Researcher: The target is a SnoaL-like domain-containing protein from Actinomycetes, and the binder is a 65-residue minibinder.

Target sequence: MSDYREDQASISEVLIRYATGIDRRDWSLFRTCWTPDVEADYGDMGRFGGADAITEFMTAVHKDMGSTRHQLSNFVIEVDGDRATASSYVHAVLALSPTDPALWIDAVGGYEDELVRTPEGWRISRRTFRPTRLISSTDLPKA

Starting binder: NLLNRLKGMSKEERRAFAKSFASAMIYVYKIMYGKPLTDKIFEELISDPEALAEFLNKVISFLAM

What is the site like?

Modeller: Every structure and binding change here comes from computation, with no measurement to confirm it. The target offers a largely hydrophobic surface, including Met45, Phe48, Phe57, Val61, Leu96, Leu103 and Leu134, along with acidic residues such as Asp64 and Asp100. The binder meets it mainly through helices 2 and 4, while helix 1 reaches target Thr138. Each mutant is compared with the baseline, meaning the best design so far.

Researcher: What is the net effect of S20K on binding?

Modeller: No net effect is predicted. In binder helix 2, Ser20 only grazes target Asp64. The longer, positive lysine forms a salt bridge with target Asp100 and rests against Leu103, while binder Asn1 meets target Asp139. These contacts bring no evident advantage, and the baseline stays.

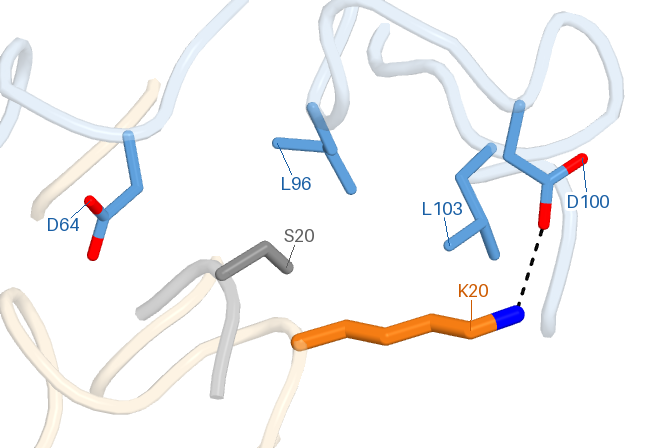
S20K, with the old side chain in gray, the new one in orange, and target Asp64, Leu96, Asp100 and Leu103 in blue. Each close-up shows one of several predicted models, with close polar atoms joined by dashes; some don't hold up in repeat predictions, and the text doesn't count them.

Researcher: Would A22G bind better or worse than the baseline?

Modeller: Neither; it is predicted to be about the same. Ala22, in binder helix 2, has no consistent target contact to lose. Glycine generally makes a helix more flexible, but this mutant cannot be placed reliably on the target, so its structural effect is uncertain. It is not kept.

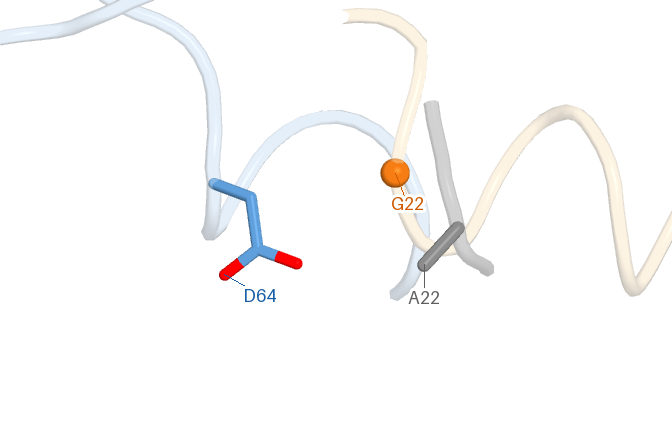
A22G, shown with target Asp64.

Researcher: How does predicted affinity change with S61N?

Modeller: Predicted affinity holds steady. Ser61, in binder helix 4, brushes target Met45, Phe129 and Pro131. Asparagine is larger and still polar, but there is no dependable model of where it sits. Serine stays.

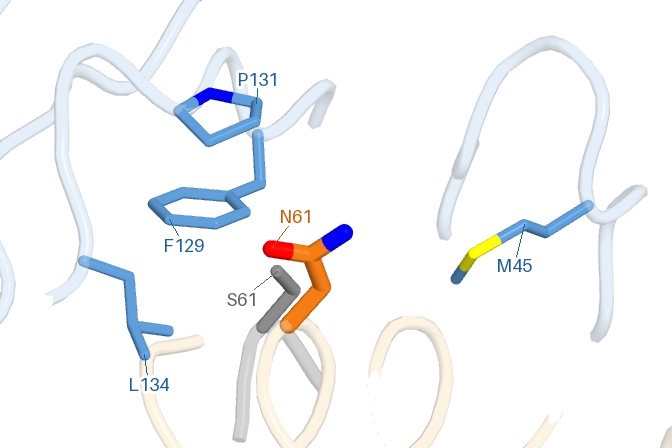
S61N beside target Met45, Phe129, Pro131 and Leu134.

Researcher: True or false: N57D/S61R/F62M binds less well than the baseline.

Modeller: False; it is predicted to bind just as well. All three positions are in binder helix 4. Asn57 lightly touches target Leu134 and binder Ser61 is similarly peripheral, whereas binder Phe62 lies against target Tyr42, Met45 and Phe57. The mutant's placement is too uncertain to say what the new charges or the methionine do, and the baseline is unchanged.

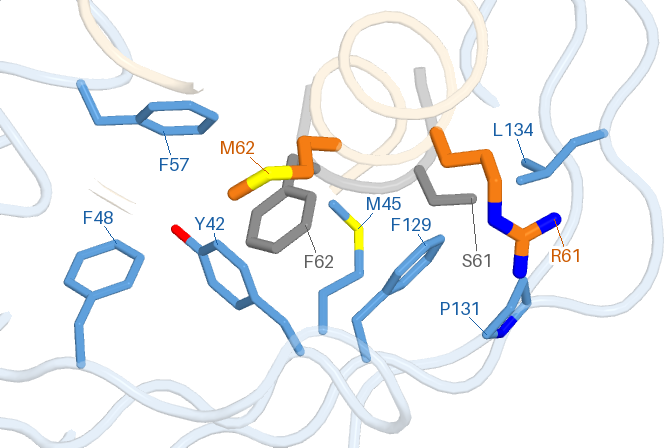
F62M and S61R, with target residues including Tyr42, Met45, Phe57 and Leu134.

Researcher: Suppose someone swaps in K19E/S61R/F62M. Is that an upgrade?

Modeller: No, the prediction is more of a wash. The charge reversal in binder helix 2 falls where neither side chain has a lasting target contact. Binder Arg61 reaches target Leu134, and binder Met62 keeps target Met45 and Phe57 while trading Tyr42 for Phe48. One set of hydrophobic contacts may simply substitute for another. The mutant is set aside.

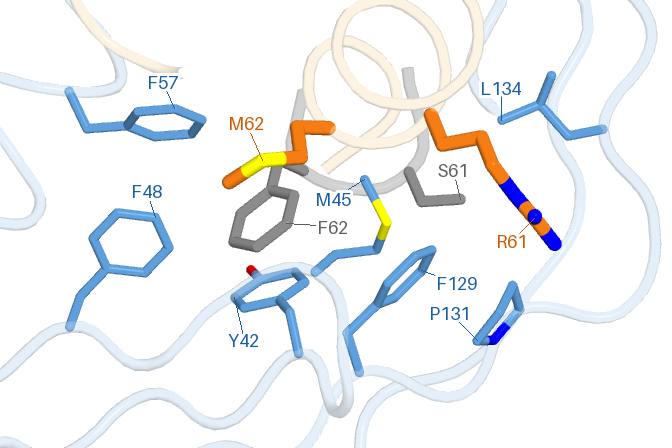
F62M and S61R, with target residues including Met45, Phe48, Phe57 and Leu134.

Researcher: Would I31M be a step backward?

Modeller: No, in predicted binding it is more like standing still. Ile31, in binder helix 2, contacts target Phe48, and the longer methionine reaches Phe57 too. However, binder Phe62 loses target Tyr42 and binder Leu63 loses target Met65, so gains and losses may cancel. The starting design remains the baseline.

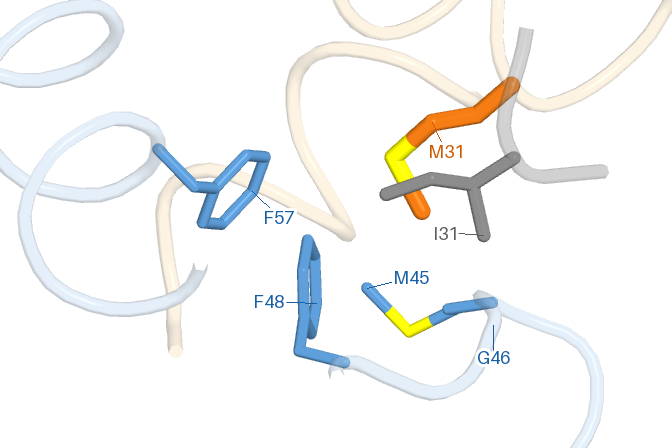
I31M near target Met45, Gly46, Phe48 and Phe57.

Researcher: What is the net effect of S20K/I31H/F62M?

Modeller: A net gain in predicted binding. Binder Lys20 again pairs with target Asp100 and lies against Leu103. Binder His31 gives up isoleucine's contact with target Phe48 and finds no steady replacement, while binder Met62 holds target Met45 and Phe57 but not Tyr42. Binder Ser23 also gains contact with target Lys63 and a backbone hydrogen bond to Asp64.

S20K alone is neutral, and the other two mutations are not isolated, so the credit belongs to the combination. All three enter the baseline.

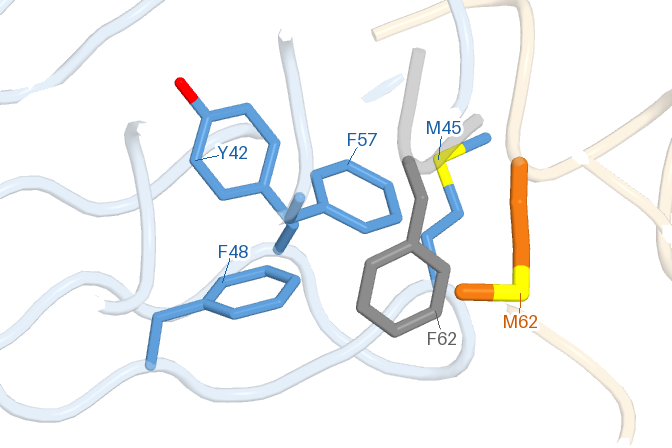
F62M among target Tyr42, Met45, Phe48 and Phe57.

Researcher: Would K20H/F21H/S23Y bind better or worse than that baseline?

Modeller: Worse, by prediction. In the baseline's helix 2, Lys20 pairs with target Asp100, Phe21 covers target Leu96, and Ser23 hydrogen-bonds to target Asp64. None of the replacements holds a steady contact, and the binder shifts, with its Ser61 gaining target Met45 while contacts with target Glu56 and Met65 disappear. Losing charge pairing, packing and hydrogen bonds together plausibly explains the decline. The mutations are dropped.

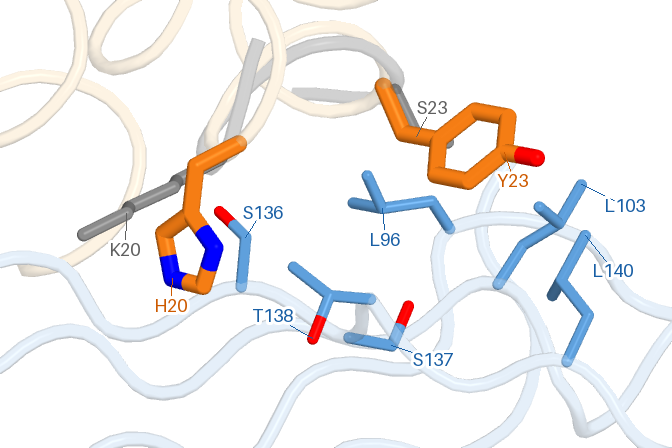
S23Y and K20H, with the old binder laid onto the new pose, near target Leu96, Leu103, Thr138 and Leu140.

Researcher: Describe the change in predicted affinity from F17S/Y27W/L63K.

Modeller: Predicted affinity falls. In binder helix 2, Phe17 contacts target Leu103, and Tyr27 lies along target Glu56, Phe57 and Ala60. Leu63, in binder helix 4, meets target Val61 and Met65. Removing one ring, enlarging another and putting a charge against nonpolar residues could each hurt, but the mutant has no reliable structure and the effects cannot be separated. The baseline stands.

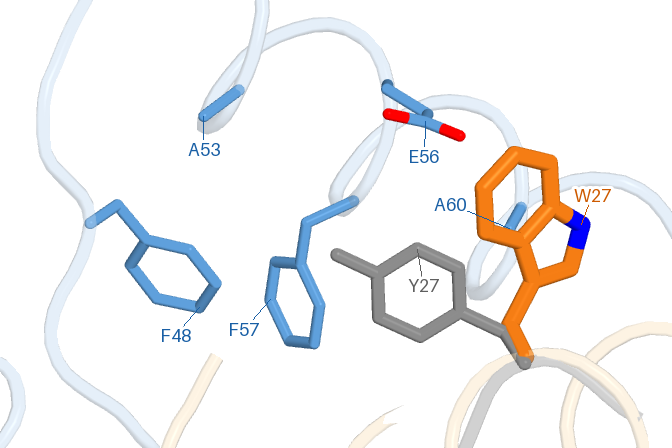
Y27W, laid onto the earlier design's pose, with target Phe48, Ala53, Glu56, Phe57 and Ala60.

Researcher: True or false: with L2S, the binder no longer binds as well as the baseline.

Modeller: True, it is expected to bind less well. Leu2, in binder helix 1, nestles against target Thr138, and their backbones share a hydrogen bond. Serine bonds to target Asp139 instead, and binder Ser23 loses its backbone bond to target Asp64. New packing appears on target Met45, Phe48 and Phe57, but apparently does not compensate. Leucine stays.

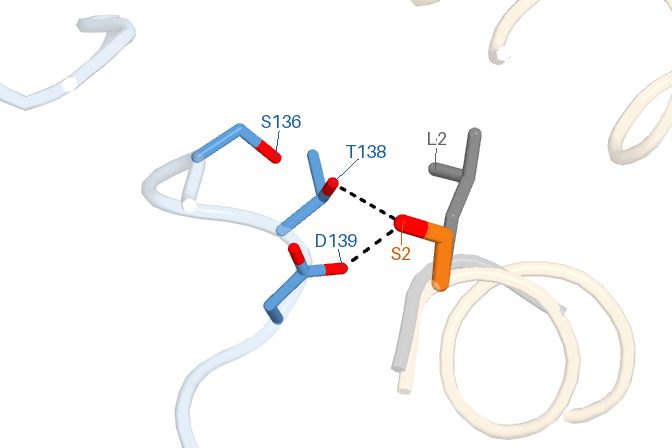
L2S, with the old binder laid onto the new pose, beside target Ser136, Thr138 and Asp139.

Researcher: Would swapping in L2E/F17Y/F21L be an upgrade?

Modeller: No, a predicted downgrade. Binder Leu2, Phe17 and Phe21 rest on target Thr138, Leu103 and Leu96, respectively. A charge, an added hydroxyl and a smaller side chain might each disturb that packing, though the mutant's position is too uncertain to tell. None is carried forward.

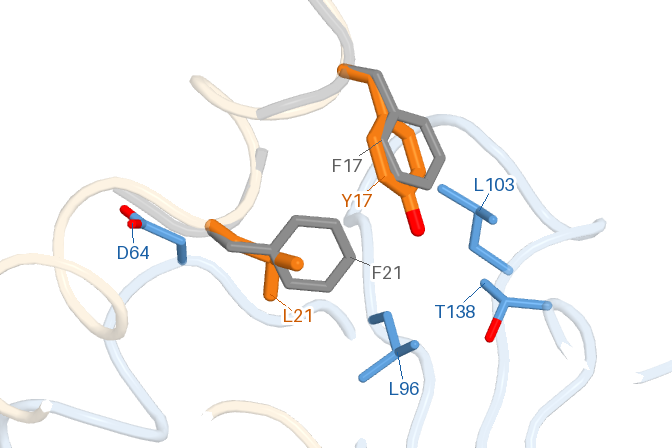
F17Y and F21L, laid onto the earlier design's pose, with target Asp64, Leu96, Leu103 and Thr138.

Researcher: Would S61R on its own be a step backward?

Modeller: No, a step forward in predicted binding. Binder Ser61 only skims target Met45 and Leu134, whereas arginine settles against Met45, probably helped by its long side chain. Binder Ser23 also exchanges one hydrogen bond to target Asp64 for one to the backbone of target Ala60. The earlier combinations containing S61R are neutral, so its benefit seems to depend on the surrounding sequence. It joins the baseline.

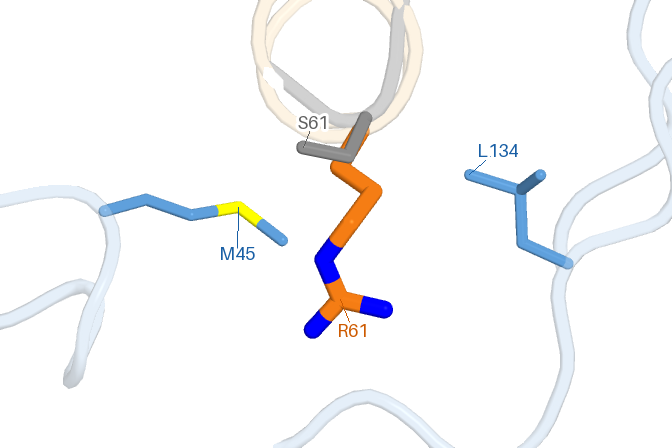
S61R beside target Met45 and Leu134.

Researcher: What is the net effect of R5Q?

Modeller: A net loss in computed binding. Arg5, in binder helix 1, hydrogen-bonds to the backbone of target Ser137. The shorter, uncharged glutamine only brushes target Ser137, Thr138 and Leu140. Binder Asn1 gains a backbone bond with target Thr138, but arginine's reach or charge may be worth more. Arginine is retained.

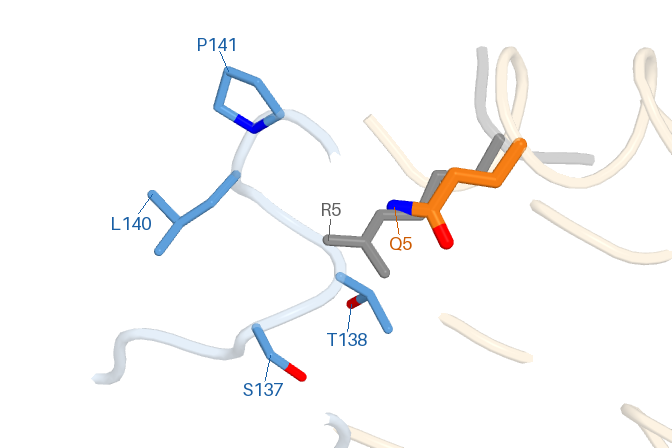
R5Q near target Ser137, Thr138, Leu140 and Pro141.

Researcher: Would F17V bind better or worse than the baseline?

Modeller: Far worse, according to the prediction. Phe17, in binder helix 2, reaches target Leu103, while the short, branched valine finds no steady partner. Binder Leu2 also loses its hold on target Thr138, and binder Ala22 its backbone bond to target Asp64, although binder Arg5 and Ser23 gain contacts. The ring may therefore both cover Leu103 and help position helix 1. Phenylalanine stays.

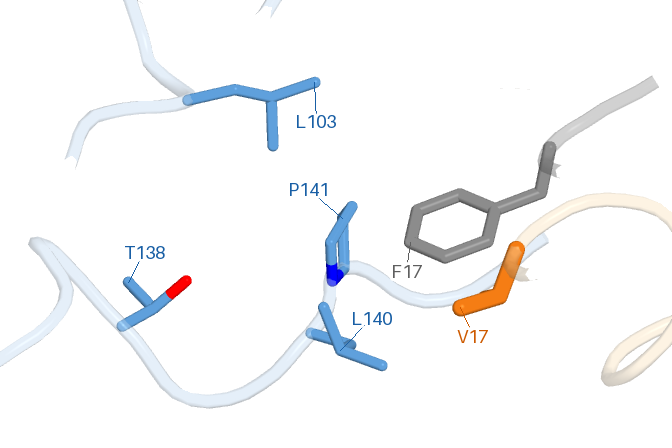
F17V with target Leu103, Thr138, Leu140 and Pro141.

Researcher: What happens to predicted affinity with A24V?

Modeller: Predicted affinity falls. Both side chains, in binder helix 2, contact target Val61, but their neighbours change. Binder Ala22 loses its backbone bond to target Asp64, and binder Ser23 loses target Ala60 and Lys63 while gaining a bond to Asp64. Valine's extra bulk may nudge this closely fitted stretch out of place, so alanine is kept.

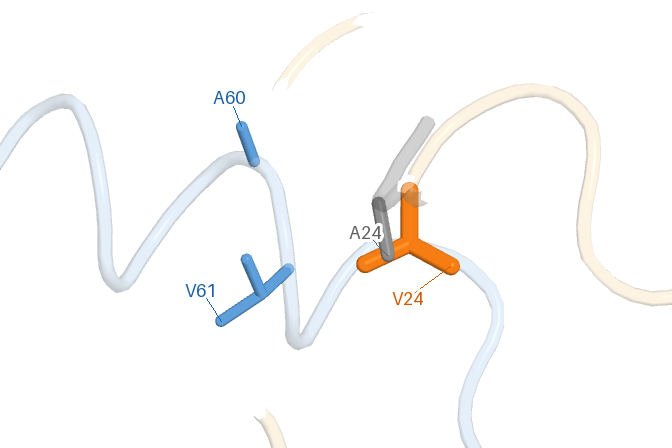
A24V beside target Ala60 and Val61.

Researcher: True or false: Y27A binds less well than the baseline.

Modeller: False; it is predicted to bind far better. Tyr27, in binder helix 2, touches target Phe48, Glu56, Phe57 and Ala60. Alanine keeps only Phe57, but binder Val28 and His31 now reach that same target ring. The tyrosine may act as a spacer, with its removal letting the helix settle closer. A side chain with many contacts can still be too large for its place. Y27A is carried forward.

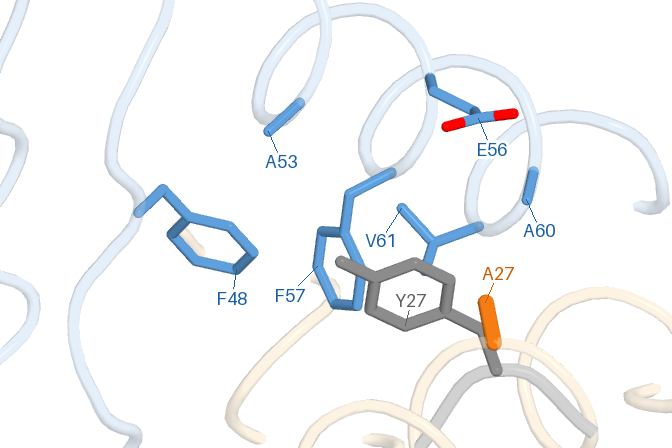
Y27A among target Phe48, Ala53, Glu56, Phe57, Ala60 and Val61.

Researcher: Which design ranks highest overall?

Modeller: The one carrying S20K/Y27A/I31H/S61R/F62M. It is predicted to bind far better than the start, and its interface is modelled with confidence. In that model, binder Arg61 also forms a salt bridge with target Asp44, and binder His31 hydrogen-bonds to the backbone of target Met45.

Final binder: NLLNRLKGMSKEERRAFAKKFASAMIAVYKHMYGKPLTDKIFEELISDPEALAEFLNKVIRMLAM

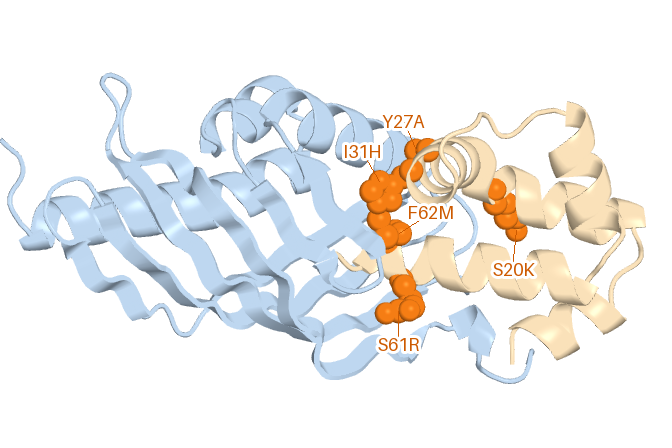
The whole final complex, with the target in pale blue, the binder in pale orange, and side chains that differ from the start as orange spheres.

Researcher: What does this target want from a binder?

Modeller: The predictions favor a helix 2 with large hydrophobic residues where it must reach and small ones where it fits closely. Binder Phe17 and Phe21 cover target Leu103 and Leu96, while alanines at binder positions 24 and 27 face target Val61 and Phe57. Binder Ser23 supplies hydrogen bonds to target Ala60 and Asp64. Binder Lys20, opposite target Asp100, is favored as part of a set with binder His31 and Met62.

On helix 4, the favored design has arginine at 61, beside target Asp44 and Met45, and nonpolar residues at 60, 62 and 63 against the hydrophobic surface. On helix 1, the predictions prefer leucine at 2, against target Thr138, and arginine at 5.

They argue against valine at binder position 17 or 24, a bulky aromatic at 27, a polar replacement for Leu2, and giving up the contacts at 20, 21 and 23 together.